The binder covers a mostly helical surface of a DUF1878 family protein from Bacillaceae. A stripe of hydrophobic side chains, edged with polar and charged ones, runs along the target's first helix and continues across a loop onto the next. All structures and binding outcomes described here come from computation, not measurement.

Target sequence: MNEFEKRLDKLEYHQQLILRMIGDTEMQLYYLIIDKNLSRKETEELLNLCDNLNKEIEKQKAEGYVTFNPLLIELKSKLIPSITPGELIQACLKQGVYISLMKELQKSL

Starting binder, an 89-residue minibinder: DKNEKKKKLFEALEKIFKEIKEILKELAEGGLSPEEEEKLAKRLDEAFTEYHTNLVKLASDLISGDGGDDDDDDELSRLYEQFQEILEQ

Modelled complex:
């Protein structure tokens, strides 16, 4: 795929995100994706990371854990440099995704 | 007016997207001199950049919470439908 085709793909992906944001001021994760110019592939990698950590924190809570600093360290190590952990946590909580993870990680900031 | 700002942003996005599609079509059809291809490629790069700039402004306005009125949502839905019709062409 040439460079212009990649840019068109990203543009069309962002169009899909903006359409989901119409009428819903709480879609801050979609805004973050657009603002940081993430591609579909970069977004999928980000969401997979969050999903995996969210499943792990639910498992650790069931095992009796009450602090989750290793998960925050993993997030920081794998997160795209243009996005701070605080931005991601706030966007996810506002949009209502990965709530179990983000509520706990918010406490560790 | 905030609805007027959003309408202008949608209109700008429509115009820029149509320009992007036209330039891509011209480049794909071929038959251009190297100078013509270079001019179109530069124009295309500028259009992609301008599109993203306007899209971020629109997205920022959508999450700011400035238009929770039902009438505002209906107008945005109409603008969205007009925008989608252009994109599908």
């Amino acid at each position: 795929m040439n460079e212009f085709e990649k840019r068109l793909d990203k543009l069309e992906y962002h169009q899909q995100l903006i359409l989901r944001m119409i009428g819903d001021t709480e879609m801050q994760l979609y805004y973050l994706i657009i603002d940081k110019n993430l591609s579909r592939k970069e977004t999928e990698e980000l969401l997979n990371l969050c999903d995996n950590l969210n499943k792990e924190i639910e498992k650790q809570k069931a095992e009796g854990y009450v602090t989750f600093n290793p998960l925050l360290i993993e997030l920081k190590s794998k997160l795209i440099p243009s996005i701070t952990p605080g931005e991601l946590i706030q966007a996810c909580l506002k949009q209502g995704v990965y709530i179990s993870l983000m509520k706990e990680l918010q406490k560790s900031l | 007016d905030k609805n007027e700002k959003k309408k202008k942003l949608f209109e700008a996005l429509e115009k820029i997207f149509k320009e992007i599609k036209e330039i891509l079509k011209e480049l794909a059809e071929g038959g251009l001199s190297p100078e013509e291809e270079e001019k179109l490629a530069k124009r295309l790069d500028e259009a992609f950049t301008e599109y993203h700039t306007n899209l971020v402004k629109l997205a920022s306005d959508l999450i700011s919470g400035d238009g929770g009125d039902d009438d505002d949502d209906d107008e945005l839905s109409r603008l969205y439908e007009q925008f989608q019709e252009i994109l599908e062409q």

The binder's second helix follows the stripe from target Phe4 to Tyr31 and Ile34, with its first and third helices alongside. Replacements are always in the binder, and the residues they contact are the target's. Each variant is compared with the reference, the best design so far, initially the starting binder.

The first variant combines Tyr51His, Ala59Tyr and Ile63Lys. Tyr51 touches Leu11 and hydrogen-bonds to Gln15, Ala59 nestles against Met21, Tyr31 and Ile34, and Ile63 meets Tyr31. Predicted binding is weaker, and the complex cannot be modelled reliably. Tyrosine may overfill the alanine's space, and lysine brings charge to a hydrophobic patch.

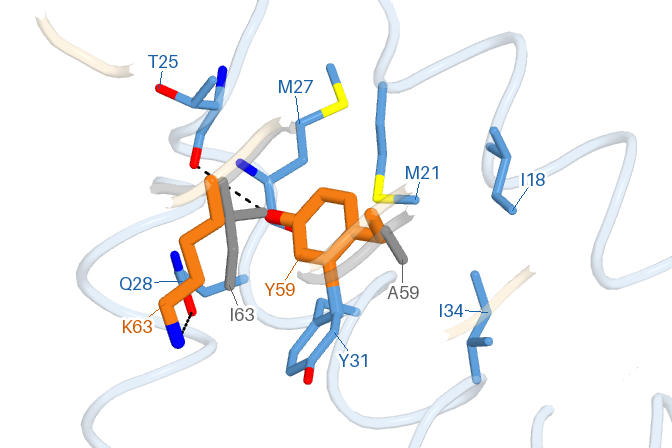
Ala59Tyr and Ile63Lys near target Met21, Tyr31 and Ile34, with old side chains gray, new ones orange and target residues blue. The close-ups each come from a single predicted structure, whose polar contacts are dashed; only those that persist from model to model count as bonds in the text.

Phe48Asn and Leu55Tyr alter the middle of the second helix, where Phe48 lies against Phe4, Arg7, Leu8 and Leu11, and Leu55 against His14, Ile18 and Ile34. The pair is predicted to diminish binding, with no dependable placement. Small, polar asparagine probably cannot replace the ring's broad hydrophobic contact.

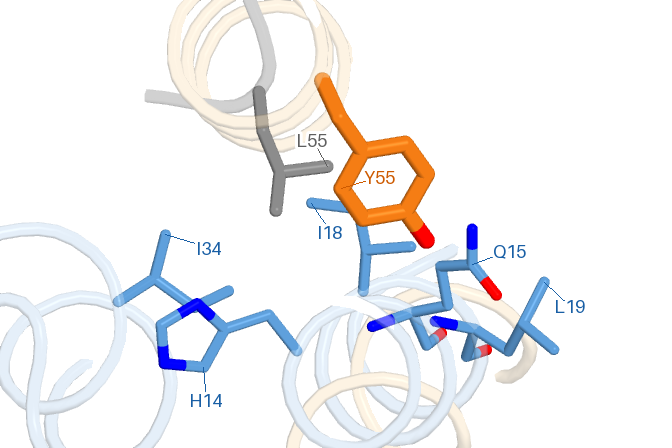
Leu55Tyr laid onto the reference pose, near target His14, Ile18 and Ile34.

Next come Asp45Asn and Val56Asp. Asp45 forms a salt bridge with Arg7, while Val56 grazes Tyr31, Ile34 and Asp35. Predicted binding weakens and the pose is uncertain. Plausibly, the variant gives up an attractive charge pair while adding a repulsive one near target Asp35.

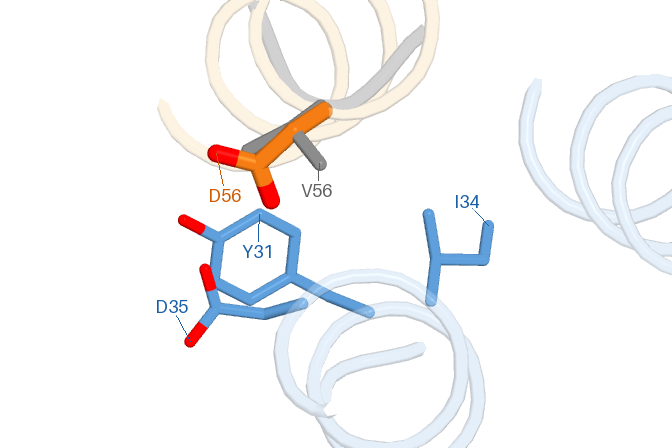
Val56Asp beside target Tyr31, Ile34 and Asp35.

Ala41Met lengthens a side chain touching Phe4, and Leu58Asp changes one resting on Ile18. Together they are predicted to diminish binding, and no trustworthy complex emerges. Burying a carboxylate against isoleucine is likely costly, though methionine could also crowd Phe4.

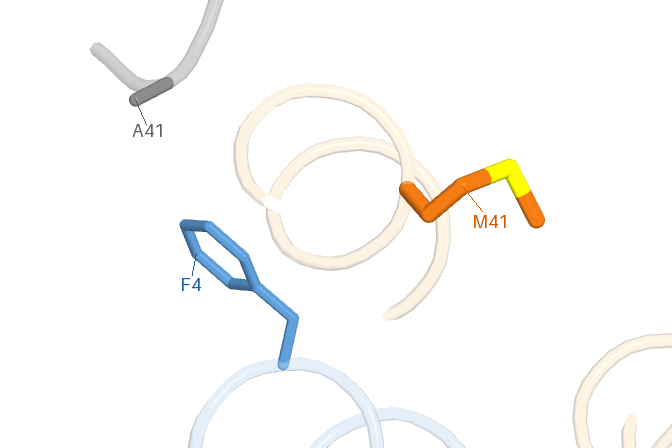
Ala41Met overlaid on the reference pose at target Phe4.

Phe17Tyr, Ile20Thr and Tyr51Arg all surround target Leu11. Phe17 and Tyr51 contact it, Ile20 only brushes it, and Tyr51 also bonds to Gln15. Predicted binding is weaker, with the binder's position unresolved. So much added polarity around one leucine may be unfavorable.

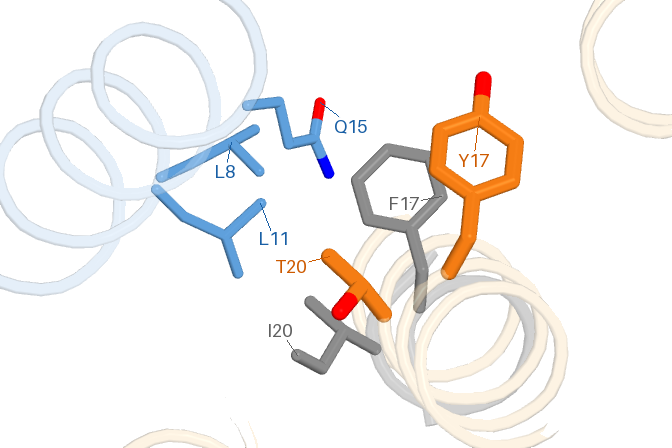
Phe17Tyr and Ile20Thr laid onto the reference pose, with target Leu8, Leu11 and Gln15.

Tyr51Leu, Leu55Ile and Ser60Ala replace the tyrosine at Leu11 and Gln15, the leucine at His14, Ile18 and Ile34, and a serine against Tyr31. Predicted binding is essentially unchanged, and the reference stays. Leu51 keeps only Leu11, Ile55 only Ile18, and Ala60 still meets Tyr31. New contacts from binder Leu76 to Ile18 and Leu19 may offset the losses, and the tyrosine's hydrogen bond appears dispensable.

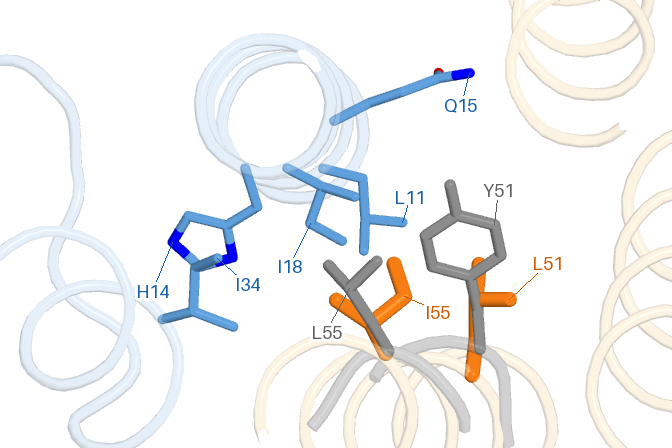
Leu55Ile and Tyr51Leu among target Leu11, His14, Gln15, Ile18 and Ile34.

Tyr51Leu returns with Asp45Gln and Leu87Gln. The original residues provide the Leu11 contact and Gln15 hydrogen bond, the Arg7 salt bridge, and third-helix packing on Gln15, respectively. This set is predicted to diminish binding and yields no reliable pose. Since Leu51 was tolerated before, suspicion falls on its companions, especially the repeated loss of charge at 45.

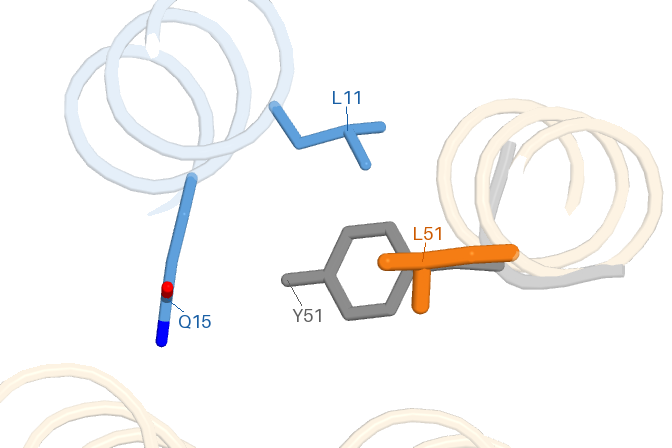
Tyr51Leu next to target Leu11 and Gln15.

Leu55Ile is then paired with Leu62Pro. Leu55 touches His14, Ile18 and Ile34, and Leu62 covers Ile18, Met21 and Ile22. Predicted binding is weaker, without a credible docked structure. Proline is the likelier cause, since it disrupts helical hydrogen bonding and Ile55 was accommodated earlier.

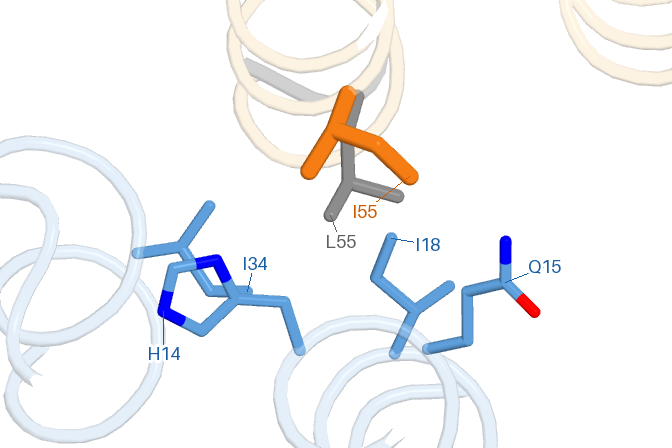
Leu55Ile near target His14, Ile18 and Ile34.

Leu44Asp, Leu62Gly and Leu87Val replace leucines lying on Phe4, on the Ile18, Met21 and Ile22 cluster, and on Gln15, respectively. The combination is predicted to diminish binding, leaving the arrangement uncertain. Hydrophobic coverage probably shrinks at several points, and glycine also tends to loosen a helix.

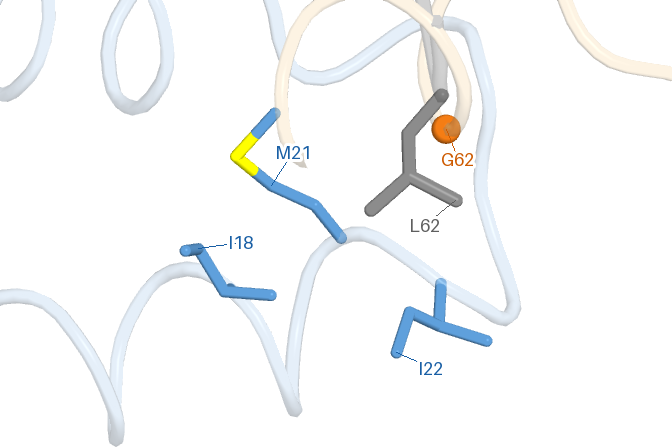
Leu62Gly facing target Ile18, Met21 and Ile22.

Ile63Leu and Phe83Met change an isoleucine that contacts only Tyr31 and a phenylalanine that skims Gln15. Predicted binding is much stronger, and this variant becomes the reference. Leu63 reaches Met21, Met27 and Gln28 as well as Tyr31, while Met83 remains marginal. Leucine branches farther from the backbone and seems to fill this hollow better, although neither replacement is tested alone.

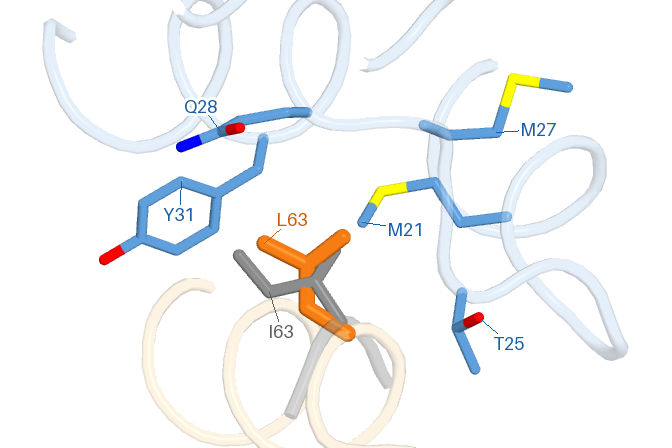
Ile63Leu amid target Met21, Thr25, Met27, Gln28 and Tyr31.

Leu58Phe, Leu63Phe and Glu81Asp follow. Leu58 rests on Ile18, Leu63 occupies that hollow, and Glu81 touches Leu19. They are predicted to diminish binding sharply, and the model finds no convincing placement. The rigid rings may be too bulky for spaces that suit leucine.

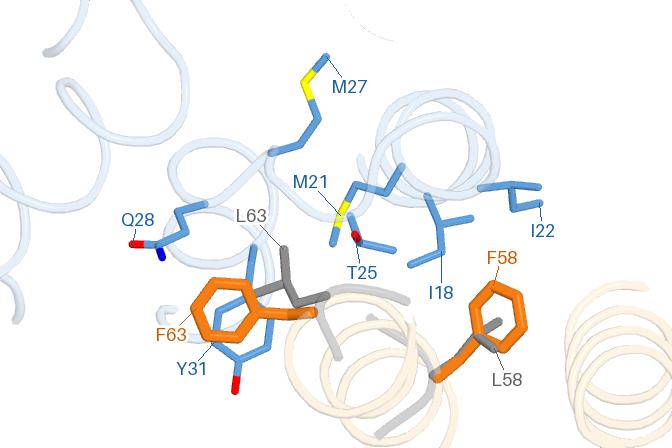
Leu63Phe and Leu58Phe with target Ile18, Met21, Met27 and Tyr31.

Lys39Ala changes a residue with no persistent target contact, and Tyr80Lys one lying across Gln15, Ile18 and Leu19. The pair is predicted to boost binding and is carried forward. Ala39 stays off the target, while Lys80 meets Leu19 and Ile22, perhaps using its hydrocarbon stem with its charge exposed. Binder Phe17 gains Leu8 and Glu12, and binder Lys21 gains Leu8, so a shift in seating may contribute.

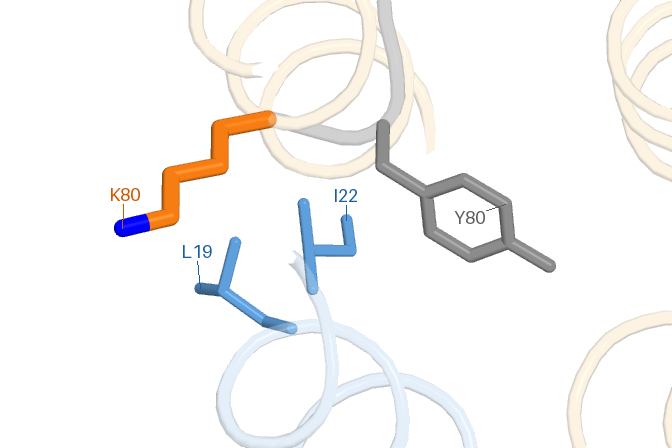
Tyr80Lys at target Leu19 and Ile22, with the old binder laid onto the new pose.

Phe17Leu, Tyr51Ser and Ser60Trp come next. Phe17 now covers Leu8, Leu11 and Glu12, Tyr51 touches Leu11 and bonds to Gln15, and Ser60 hardly reaches Tyr31. Predicted binding is far weaker. Leu17 makes only glancing contacts, Ser51 retains just Leu11, and Trp60 leans on Tyr31. Shrinking both rings without a strong substitute interaction may loosen the fit, or tryptophan may disturb it.

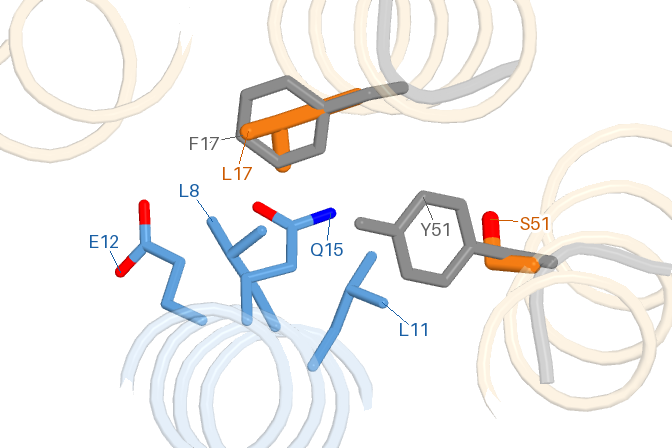
Phe17Leu and Tyr51Ser opposite target Leu8, Leu11, Glu12 and Gln15.

Phe17Arg and Tyr51Ser replace the same two rings, at Leu8, Leu11, Glu12 and Gln15, while Gln84Glu changes a residue on Leu19. Predicted binding is stronger, making this the reference. Arg17 lies along Leu11 and forms a salt bridge with Glu12, Ser51 keeps Leu11, and Glu84 keeps Leu19. Binder Glu14 now hydrogen-bonds to Gln15, and binder Phe10 reaches Ile18. With Ser51 common to this variant and the previous one, the salt bridge is a plausible difference, though Glu84 and the absence of Trp60 could also matter.

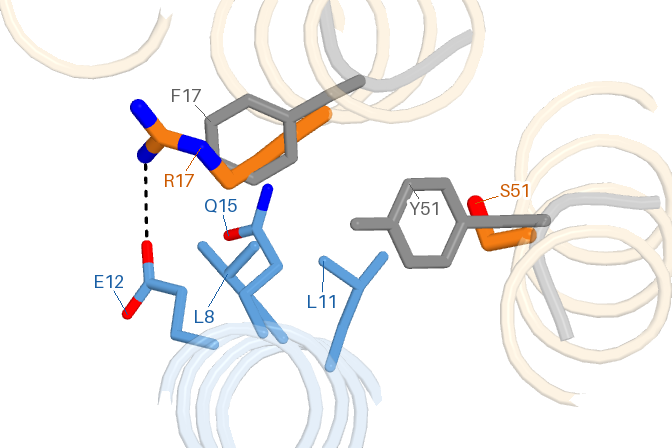
Phe17Arg and Tyr51Ser opposite target Leu8, Leu11, Glu12 and Gln15.

Phe10Gln, Glu26Gln and Leu62Ile alter the ring on Ile18, a glutamate without steady target contact, and the leucine over Ile18, Met21 and Ile22. These are predicted to diminish binding greatly. Gln10 leaves the interface, Ile62 holds only Met21 and Ile22, and the hydrogen bond from binder Glu14 disappears. Uncovering Ile18 from two sides likely contributes.

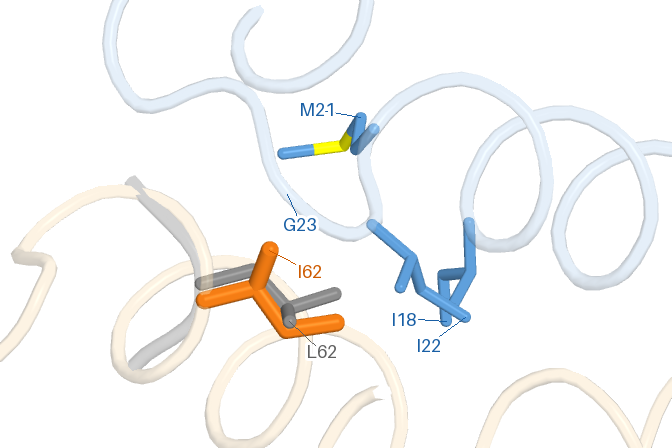
Leu62Ile near target Ile18, Met21, Ile22 and Gly23.

Leu24Met, at a leucine touching Phe4, accompanies Leu62Ile over Ile18, Met21 and Ile22. Predicted binding is much weaker. Met24 adds Glu5 and Leu8, and Ile62 keeps the leucine's partners, so these contacts do not explain the drop. As in the previous variant, binder Phe48 loses Leu11, hinting that isoleucine's branching at 62 shifts the helix.

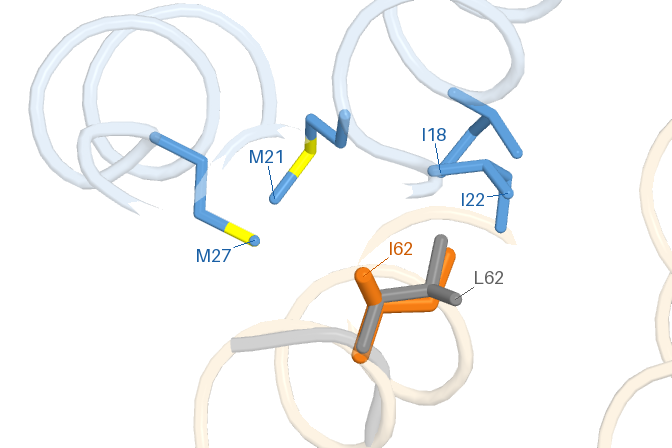
Leu62Ile with target Ile18, Met21, Ile22 and Met27.

The best design carries Phe17Arg, Lys39Ala, Tyr51Ser, Ile63Leu, Tyr80Lys, Phe83Met and Gln84Glu. Its interface is modelled with confidence, and its predicted binding is far stronger than the starting binder's.

Final sequence: DKNEKKKKLFEALEKIRKEIKEILKELAEGGLSPEEEEALAKRLDEAFTESHTNLVKLASDLLSGDGGDDDDDDELSRLKEQMEEILEQ

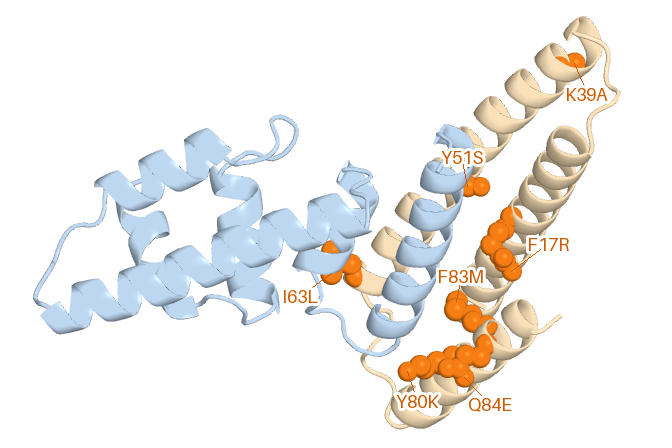
The final complex, with the target pale blue, the binder pale orange and side chains differing from the start as orange spheres.

For this target, the predictions favor closely fitted hydrophobic side chains along the binder's second helix: Leu44 and Phe48 at the target's Phe4 end, Leu58 and Leu62 over Ile18, small Ala59 against Met21, Tyr31 and Ile34, and Leu63 in the hollow by Met27. Binder Phe10 adds cover for Ile18. At the edges they favor complementary charges, with binder Asp45 facing Arg7 and Arg17 facing Glu12, and long polar side chains at 80 and 84 beside target Ile22 and Leu19. Position 51 can be small, at least alongside Arg17.

The predictions disfavor charged or small polar residues in the hydrophobic stripe, aromatic rings at 58, 59 or 63, loss of the charge at 45, and proline, glycine or even isoleucine at 62. Because every variant combines replacements, each single-position preference remains an inference.